# Substitutions in a minibinder against a small peptidoglycan-associated lipoprotein

The target is a small peptidoglycan-associated lipoprotein from Bacillota, or possibly one domain of it.

Target sequence: MIAFVLVTGCDTFSASTINIISFQPKDYDVIFYTHQNNNPLENLYFDAIIEIKADYPSEFSEVKTREVAIDEVEDEVDPKYPTLIIRKDDKMIERITGQASKQEIINKLKNLL

Starting binder sequence: MSEWEKLFIRYLRRRLEEAKGKPGEEVKKLLAPYLKVIAEVAGDELIDAAESIIEEFEKEAEEQ

Computed backbone of the complex, before any changes:
Amino acid sequence: MIAFVLVTGCDTFSASTINIISFQPKDYDVIFYTHQNNNPLENLYFDAIIEIKADYPSEFSEVKTREVAIDEVEDEVDPKYPTLIIRKDDKMIERITGQASKQEIINKLKNLL
Amino acid sequence: MSEWEKLFIRYLRRRLEEAKGKPGEEVKKLLAPYLKVIAEVAGDELIDAAESIIEEFEKEAEEQ
Repeated sequence: MIAFVLVTGCDTFSASTINIISFQPKDYDVIFYTHQNNNPLENLYFDAIIEIKADYPSEFSEVKTREVAIDEVEDEVDPKYPTLIIRKDDKMIERITGQASKQEIINKLKNLL
Repeated sequence: MSEWEKLFIRYLRRRLEEAKGKPGEEVKKLLAPYLKVIAEVAGDELIDAAESIIEEFEKEAEEQ
């Protein structure tokens, strides 16, 4: 009885989660998946997102963010690296994960405008 | 704060921690897009949190 109370909080914090940031420039869906881990690529992808929002605030103003269990999206993401997906008409037209330059990511997002 | 705002603050803090000891010019270049995004949101809670993090970073930099 007492052991169950002590363990309940630990189980909640041990679940693997991923954050999802999405926005809709024009008629595209742009979905960014971040593990929030220590991989330096996390910084690179997020910096690109911040820079595109700073330069094109109207086009990237509708940010939707949620946190989910990673197994809910394991078909879309890489287990270690951040992932950026671009969709049009419910079809994936671009998927970026792993090694990329910040400018490469920014250019792909700018091309949607 | 929204989930987006929590994520924004977490990344801002993380990026500034990594920038400790860097030249002021490099830190300003890092911060500029974050500050521009904050100006577009107009949320007081986010602005206050971001300013607190930046002030903490600047105070620590002066003490070294």

Every structure and every effect on binding described here comes from computation, not from experiment.

## The aromatic core and its neighbors

Is this binder improved by W4F/Y11F?

Prediction: It appears so. Both positions lie on the binder's first helix. Trp4 rests against the target's Ile21, Phe46, Ile50, Lys53 and Val63, while the smaller Phe4 keeps Ile21 and Lys53 and adds Glu62. At position 11, removing the hydroxyl costs hydrogen bonds to the target's Thr34 and Glu42, but the ring stays against Glu42 and Phe46 and meets Gln36. Plain phenyl rings may fit this surface better, though neither substitution can be credited alone. This design becomes the parent, the best so far, on which the next trial builds.

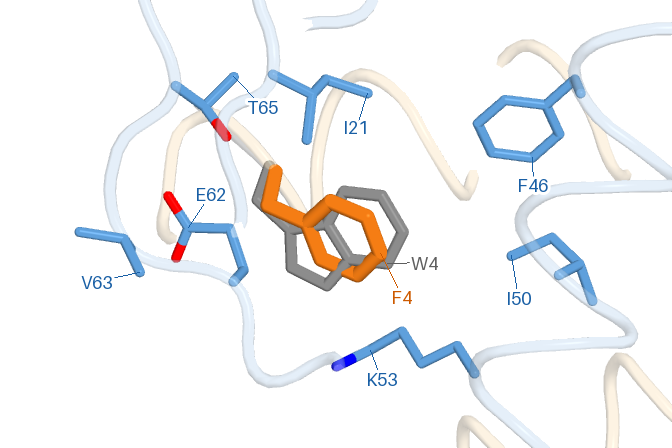
W4F near the target's Ile21, Phe46, Lys53 and Glu62, with the old side chain gray, the new one orange and target residues blue. Only one of the repeated predictions is pictured each time, with dashes for its possible hydrogen bonds; the description keeps to bonds found in a majority of the models.

Is L7Y/P33H bad news for binding?

Prediction: Yes, very bad news. The binder shifts on the target. Leu7 lies against the target's Asn19, Ile21 and Gln36, whereas Tyr7 sits by Phe46 and Ile50 and hydrogen-bonds to Asp47 and the Asn43 backbone. On the binder's second helix, position 33 trades the target's Glu51 for Ala54, and binder Arg10 loses its hydrogen bond to target Gln36. Tyrosine may be too bulky for the original site, although His33 could share the blame. The parent stays.

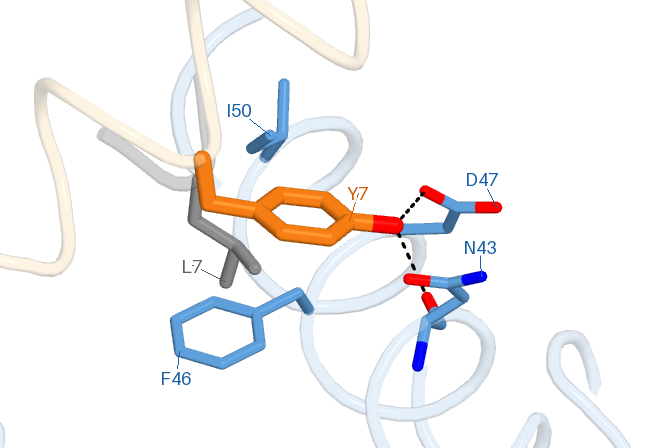
L7Y with the target's Asn43, Phe46, Asp47 and Ile50, the old binder laid onto the new pose.

Does F8P/K36E tend to improve or spoil binding?

Prediction: It tends to spoil it badly. Binder Phe8 covers the target's Phe46 and Ile50, but proline reaches only Phe46 and is liable to distort the first helix. Binder Lys36 hydrogen-bonds to the backbone of target Ala54, whereas glutamate finds no lasting partner and may be repelled by the nearby Asp55. The binder again moves, and both substitutions are dropped.

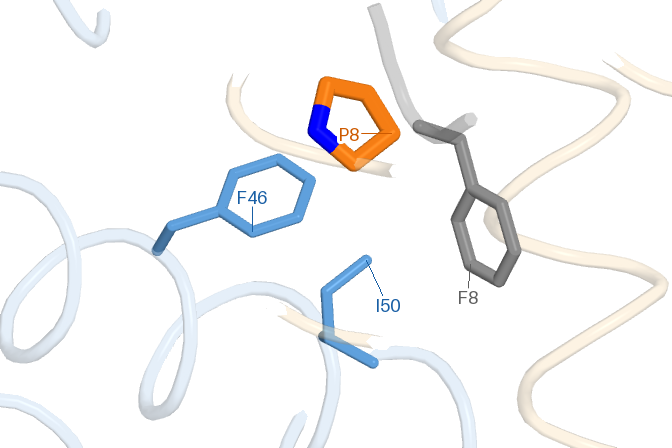
F8P beside the target's Phe46 and Ile50.

How does F8W/P33T compare with the parent?

Prediction: It probably underperforms by a wide margin. In the parent, Phe8 meets the target's Phe46 and Ile50, and Pro33 meets Glu51. The variant cannot be placed reliably on the target, so there are no new contacts to interpret. Tryptophan might crowd the hydrophobic patch, or threonine might alter the second helix. Neither is kept.

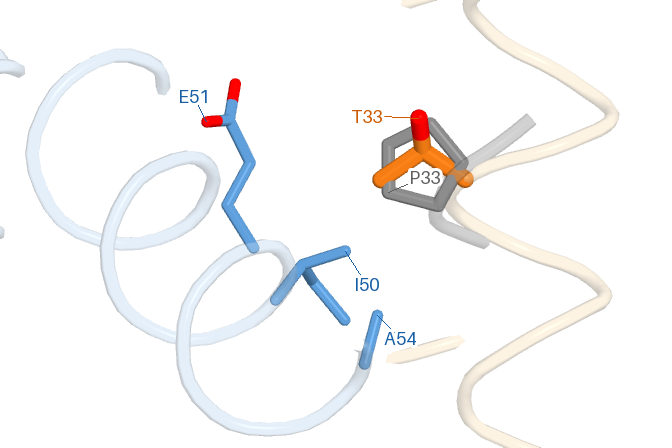
P33T with the target's Ile50, Glu51 and Ala54.

## The second helix

Does E40Q give the target a stronger partner than the parent?

Prediction: No, an equivalent one. Like Glu40, Gln40 lies against Pro57 in a target loop. Its amide also donates a hydrogen bond to the backbone of target Ala54, but binder Lys36 loses its own bond there. The exchange seems to cancel out, and the parent keeps Glu40.

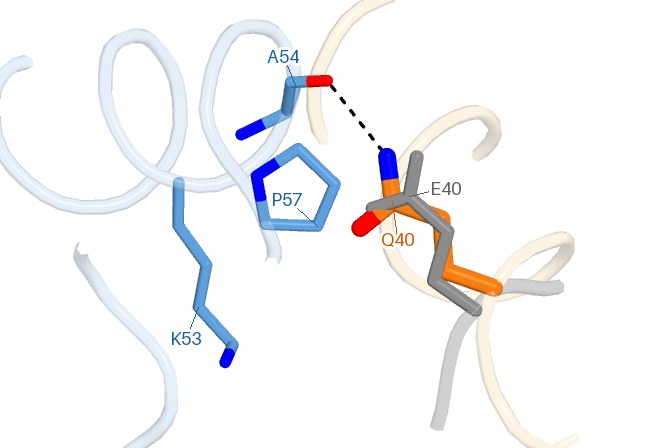
E40Q near the target's Lys53, Ala54 and Pro57.

Is Y34R/E40K a gain, a loss or neutral for binding?

Prediction: A large loss. Binder Tyr34 does two jobs, covering the target's Phe46 and Ile50 with its ring and hydrogen-bonding to Asp47. Arginine forms a salt bridge with Asp47 but abandons the hydrophobic pair, while Lys40 leaves the target's Pro57 for Ala54. An exposed salt bridge is plausibly a poor trade for a well-seated ring, though the trial cannot separate the two substitutions. The parent is unchanged.

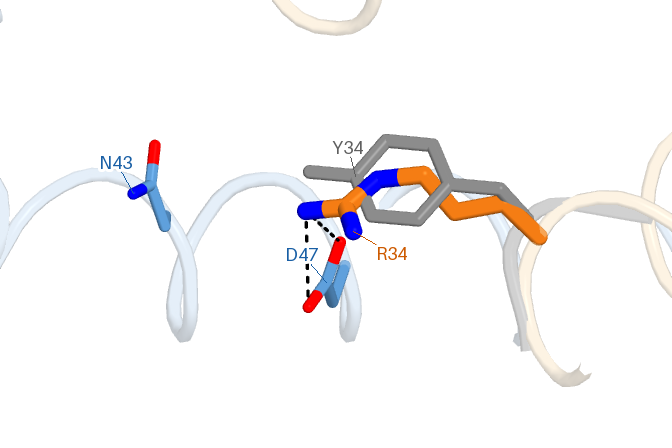
Y34R with the target's Asn43 and Asp47, the old binder laid onto the new pose.

## Along the first helix

Is the binder improved by R14L?

Prediction: It appears not; binding worsens. Binder Arg14 donates hydrogen bonds to the target's Asn43 and the backbone of Asn37. Leucine can make neither and only grazes Asn38 and Asn43. This asparagine-rich stretch of the target seems to need a polar partner, so Arg14 stays.

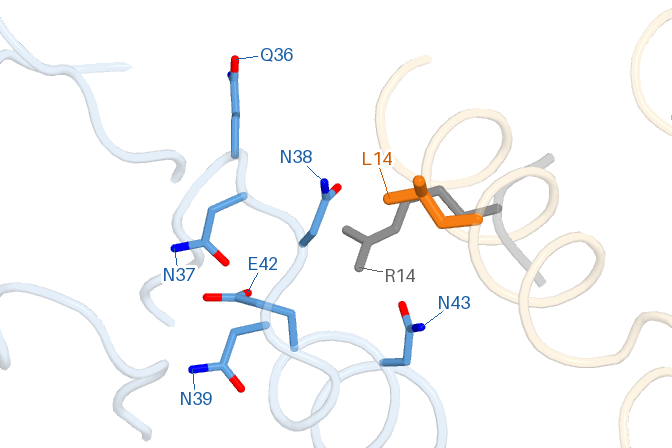
R14L facing the target's Asn37, Asn38, Asn39 and Asn43.

Is E3A bad news for binding?

Prediction: Yes, it is bad news. Alanine still touches Thr65 on a target strand, as Glu3 does, but probably covers less of it. Elsewhere, binder Phe4 trades the target's Glu62 for Val63, and Arg14 loses its hydrogen bond to target Asn43. The contacts only partly explain the result, and alanine is not adopted.

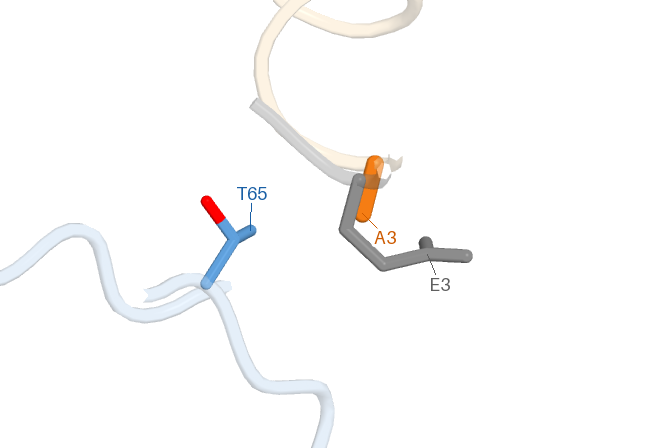
E3A beside the target's Thr65.

Does E3R tend to improve or spoil binding?

Prediction: It tends to improve it. Where Glu3 reaches only the target's Thr65, Arg3 extends along Thr65 and Arg66 and forms a salt bridge with Glu67. The benefit could come from the wider coverage, the reversed charge or both, and it comes despite binder Lys36 losing its hydrogen bond to target Ala54. E3R joins the parent.

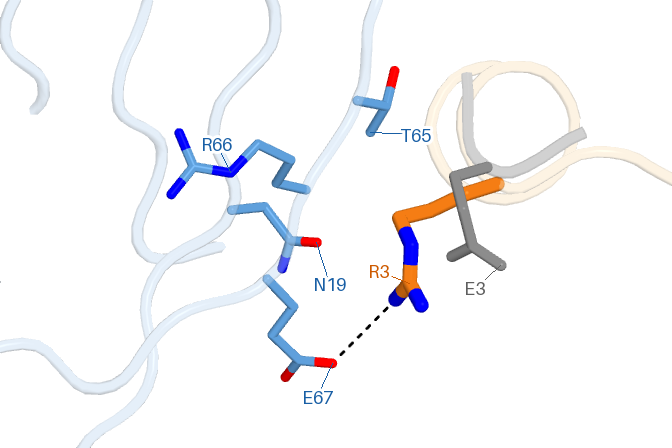
E3R along the target's Thr65, Arg66 and Glu67.

How does F4L compare with this new parent?

Prediction: It probably falls far short. Binder Phe4 sits against the target's Ile21 and Lys53, while leucine turns to Val63 and Thr65. Binder Lys36 also gives up its salt bridge with target Asp55. Leucine is hydrophobic too, so what is missing is likely the breadth and shape of the ring. Phe4 stays.

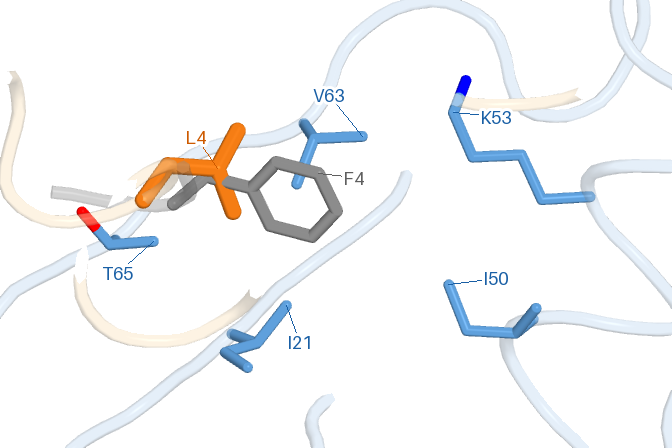
F4L among the target's Ile21, Lys53, Val63 and Thr65.

Does R3L give the target a stronger partner?

Prediction: No, an equivalent one. Leu3 keeps the contacts with the target's Thr65 and Arg66 but cannot pair with Glu67. That the salt bridge can go at no clear cost suggests that covering the strand matters more than carrying a positive charge, which also fits the poorer showing of alanine. The parent retains Arg3.

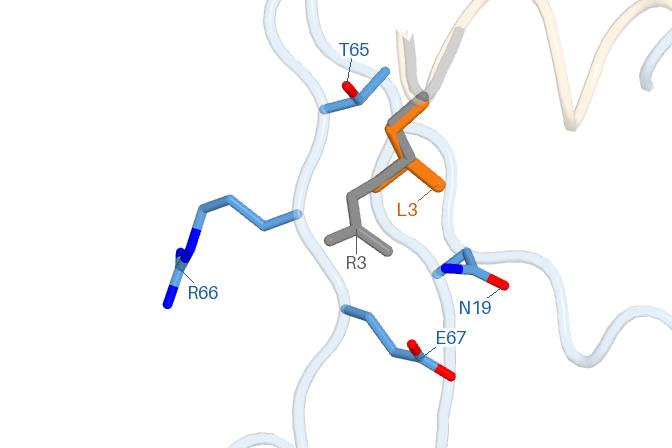
R3L next to the target's Thr65, Arg66 and Glu67.

Is F11L a gain, a loss or neutral?

Prediction: A large loss. The ring of binder Phe11 rests on the target's Glu42 and Phe46. With leucine, no dependable bound arrangement emerges at all. Since both tyrosine and phenylalanine support a defined complex, a flat ring here probably anchors the helix. Phe11 is kept.

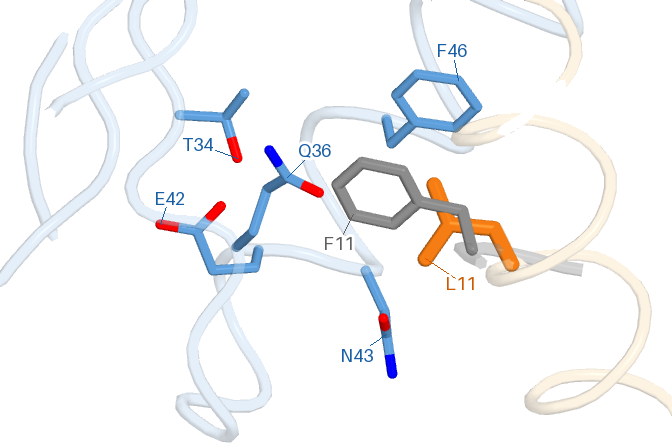
F11L near the target's Gln36, Glu42, Asn43 and Phe46.

Is the binder improved by F4M?

Prediction: It appears not; binding worsens sharply. Methionine keeps the target's Ile21, leaves Lys53 and spreads to Phe46, Val63 and Thr65. As with Leu4, binder Lys36 loses its salt bridge to target Asp55. Touching more residues need not mean fitting better, and a flexible chain seems a poor replacement for a rigid ring. The parent stands.

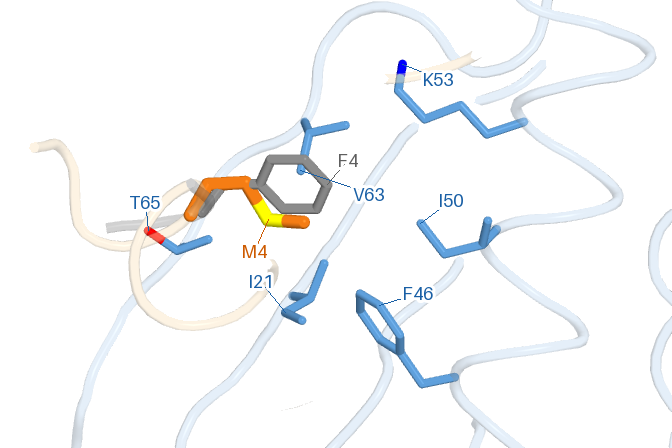
F4M among the target's Ile21, Phe46, Lys53, Val63 and Thr65.

## Around the target's helix

Is P33R/E40N bad news for binding?

Prediction: Yes, very bad news. Binder Pro33 lies against the target's Ile50 and Glu51. Arginine gains a salt bridge with Glu51, but it leaves Ile50 and brings its positive charge close to the target's Lys102. Asn40, shorter than glutamate, hardly reaches target Pro57. Lost packing and charge repulsion could both contribute, and neither substitution is kept.

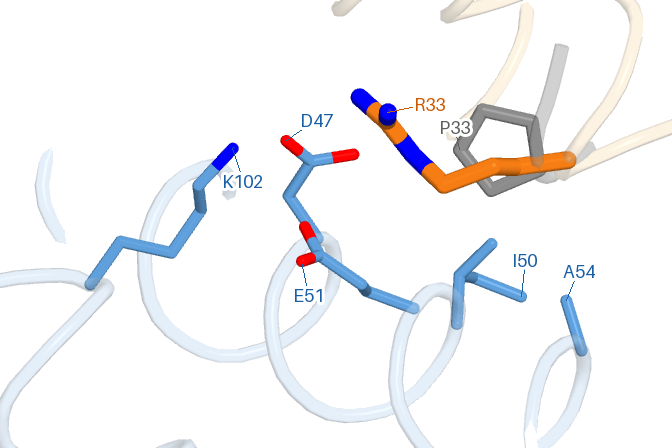
P33R with the target's Ile50, Glu51 and Lys102.

Does R15H tend to improve or spoil binding?

Prediction: It tends to spoil it. Binder Arg15 lies across the target's Asn43 and Asp47, forming a salt bridge with the latter. Histidine touches and hydrogen-bonds to Asp47 but no longer meets Asn43. Its ring may be poorly shaped to engage both residues, and the parent is again unchanged.

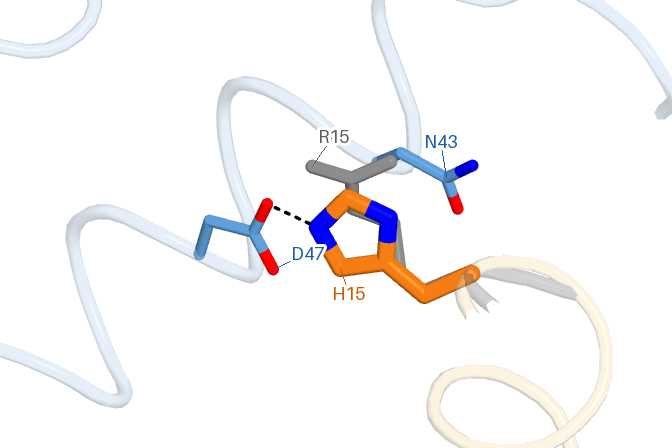
R15H opposite the target's Asn43 and Asp47.

How does L7I/R15N compare with the parent?

Prediction: It probably outperforms it. Ile7 meets the same target residues as Leu7, namely Asn19, Ile21 and Gln36. Asn15 gives up the salt bridge but hydrogen-bonds to both Asn43 and Asp47 of the target. Binder Phe11 and Arg14 also settle against Asn43, while binder Glu18 loses its hydrogen bond to it. A compact amide may suit this spot, or isoleucine may fit more snugly. Both substitutions enter the parent, with the credit undivided.

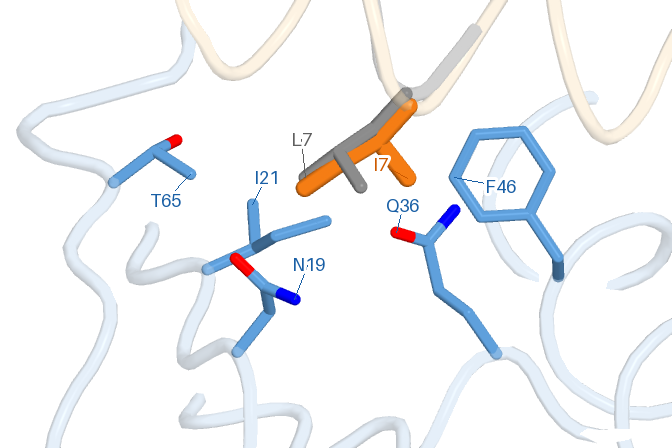
L7I against the target's Asn19, Ile21 and Gln36.

## The target's strands and loops

Does R3H/I7F give the target a stronger partner?

Prediction: No, a much weaker one. His3 retains the target's Thr65 but loses Arg66 and Glu67. Phe7 keeps the neighbors of Ile7 and adds Thr65, while binder Phe8 comes away from target Phe46. The larger ring may disturb the core, and histidine covers less of the strand, so either could be responsible. Both are discarded.

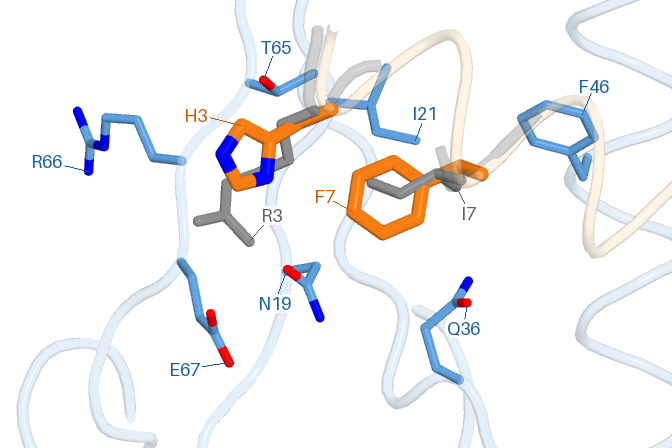
R3H/I7F with the target's Asn19, Ile21, Gln36, Thr65, Arg66 and Glu67.

Is R14Q/E40Q a gain, a loss or neutral?

Prediction: Neutral. Gln14 loses arginine's hydrogen bond to the backbone of target Asn37 but preserves the one to Asn43. Gln40 again touches the target's Pro57 and bonds to the Ala54 backbone. Since E40Q alone made no clear difference earlier, position 14 appears to need hydrogen bonding, which leucine cannot supply, more than charge. The parent stays.

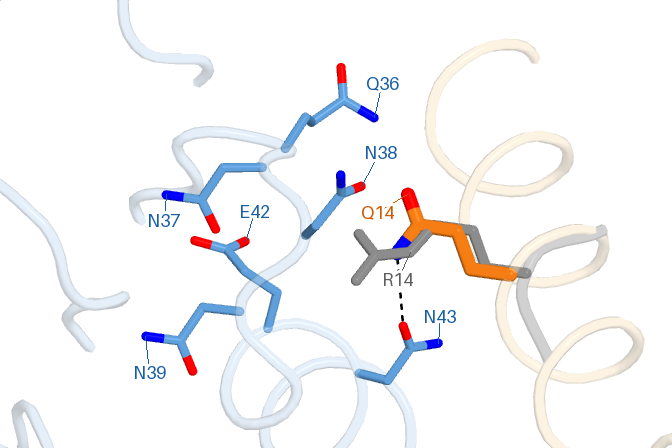
R14Q facing the target's Asn37, Asn38, Asn39 and Asn43.

## What the target asks of a binder

The best design overall carries E3R/W4F/L7I/Y11F/R15N. It is predicted to bind far better than the starting binder, and its interface is modelled with confidence.

Final binder sequence: MSRFEKIFIRFLRRNLEEAKGKPGEEVKKLLAPYLKVIAEVAGDELIDAAESIIEEFEKEAEEQ

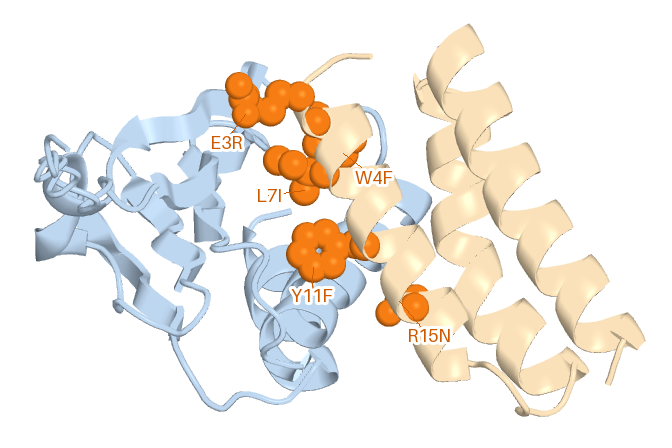
The whole final complex, with the target pale blue, the binder pale orange and the side chains that differ from the start as orange spheres.

The predictions favor an aromatic core over the target's Ile21, Phe46 and Ile50. The clearest cases are binder positions 4 and 11, where phenylalanine serves well and the aliphatic replacements tried are very costly. Phe8, Pro33 and Tyr34 also look worth keeping, and position 7 seems to prefer isoleucine or leucine to a ring, though that evidence comes from paired substitutions.

Around this core, the predictions favor arginine or leucine at binder position 3 to cover the target's Thr65 and Arg66. They favor arginine or glutamine at 14 to hydrogen-bond to target Asn43, and at 15 a polar side chain that engages both Asn43 and Asp47, with asparagine in the best design. Glutamate and glutamine at 40 do equally well against target Pro57.

They argue against alanine at binder position 3, leucine at 14 and histidine at 15 and, less directly, against proline within the first helix or a negative charge at 36. Giving up hydrophobic contact with the target's Phe46 or Ile50 for a new salt bridge also looks like a trade to avoid.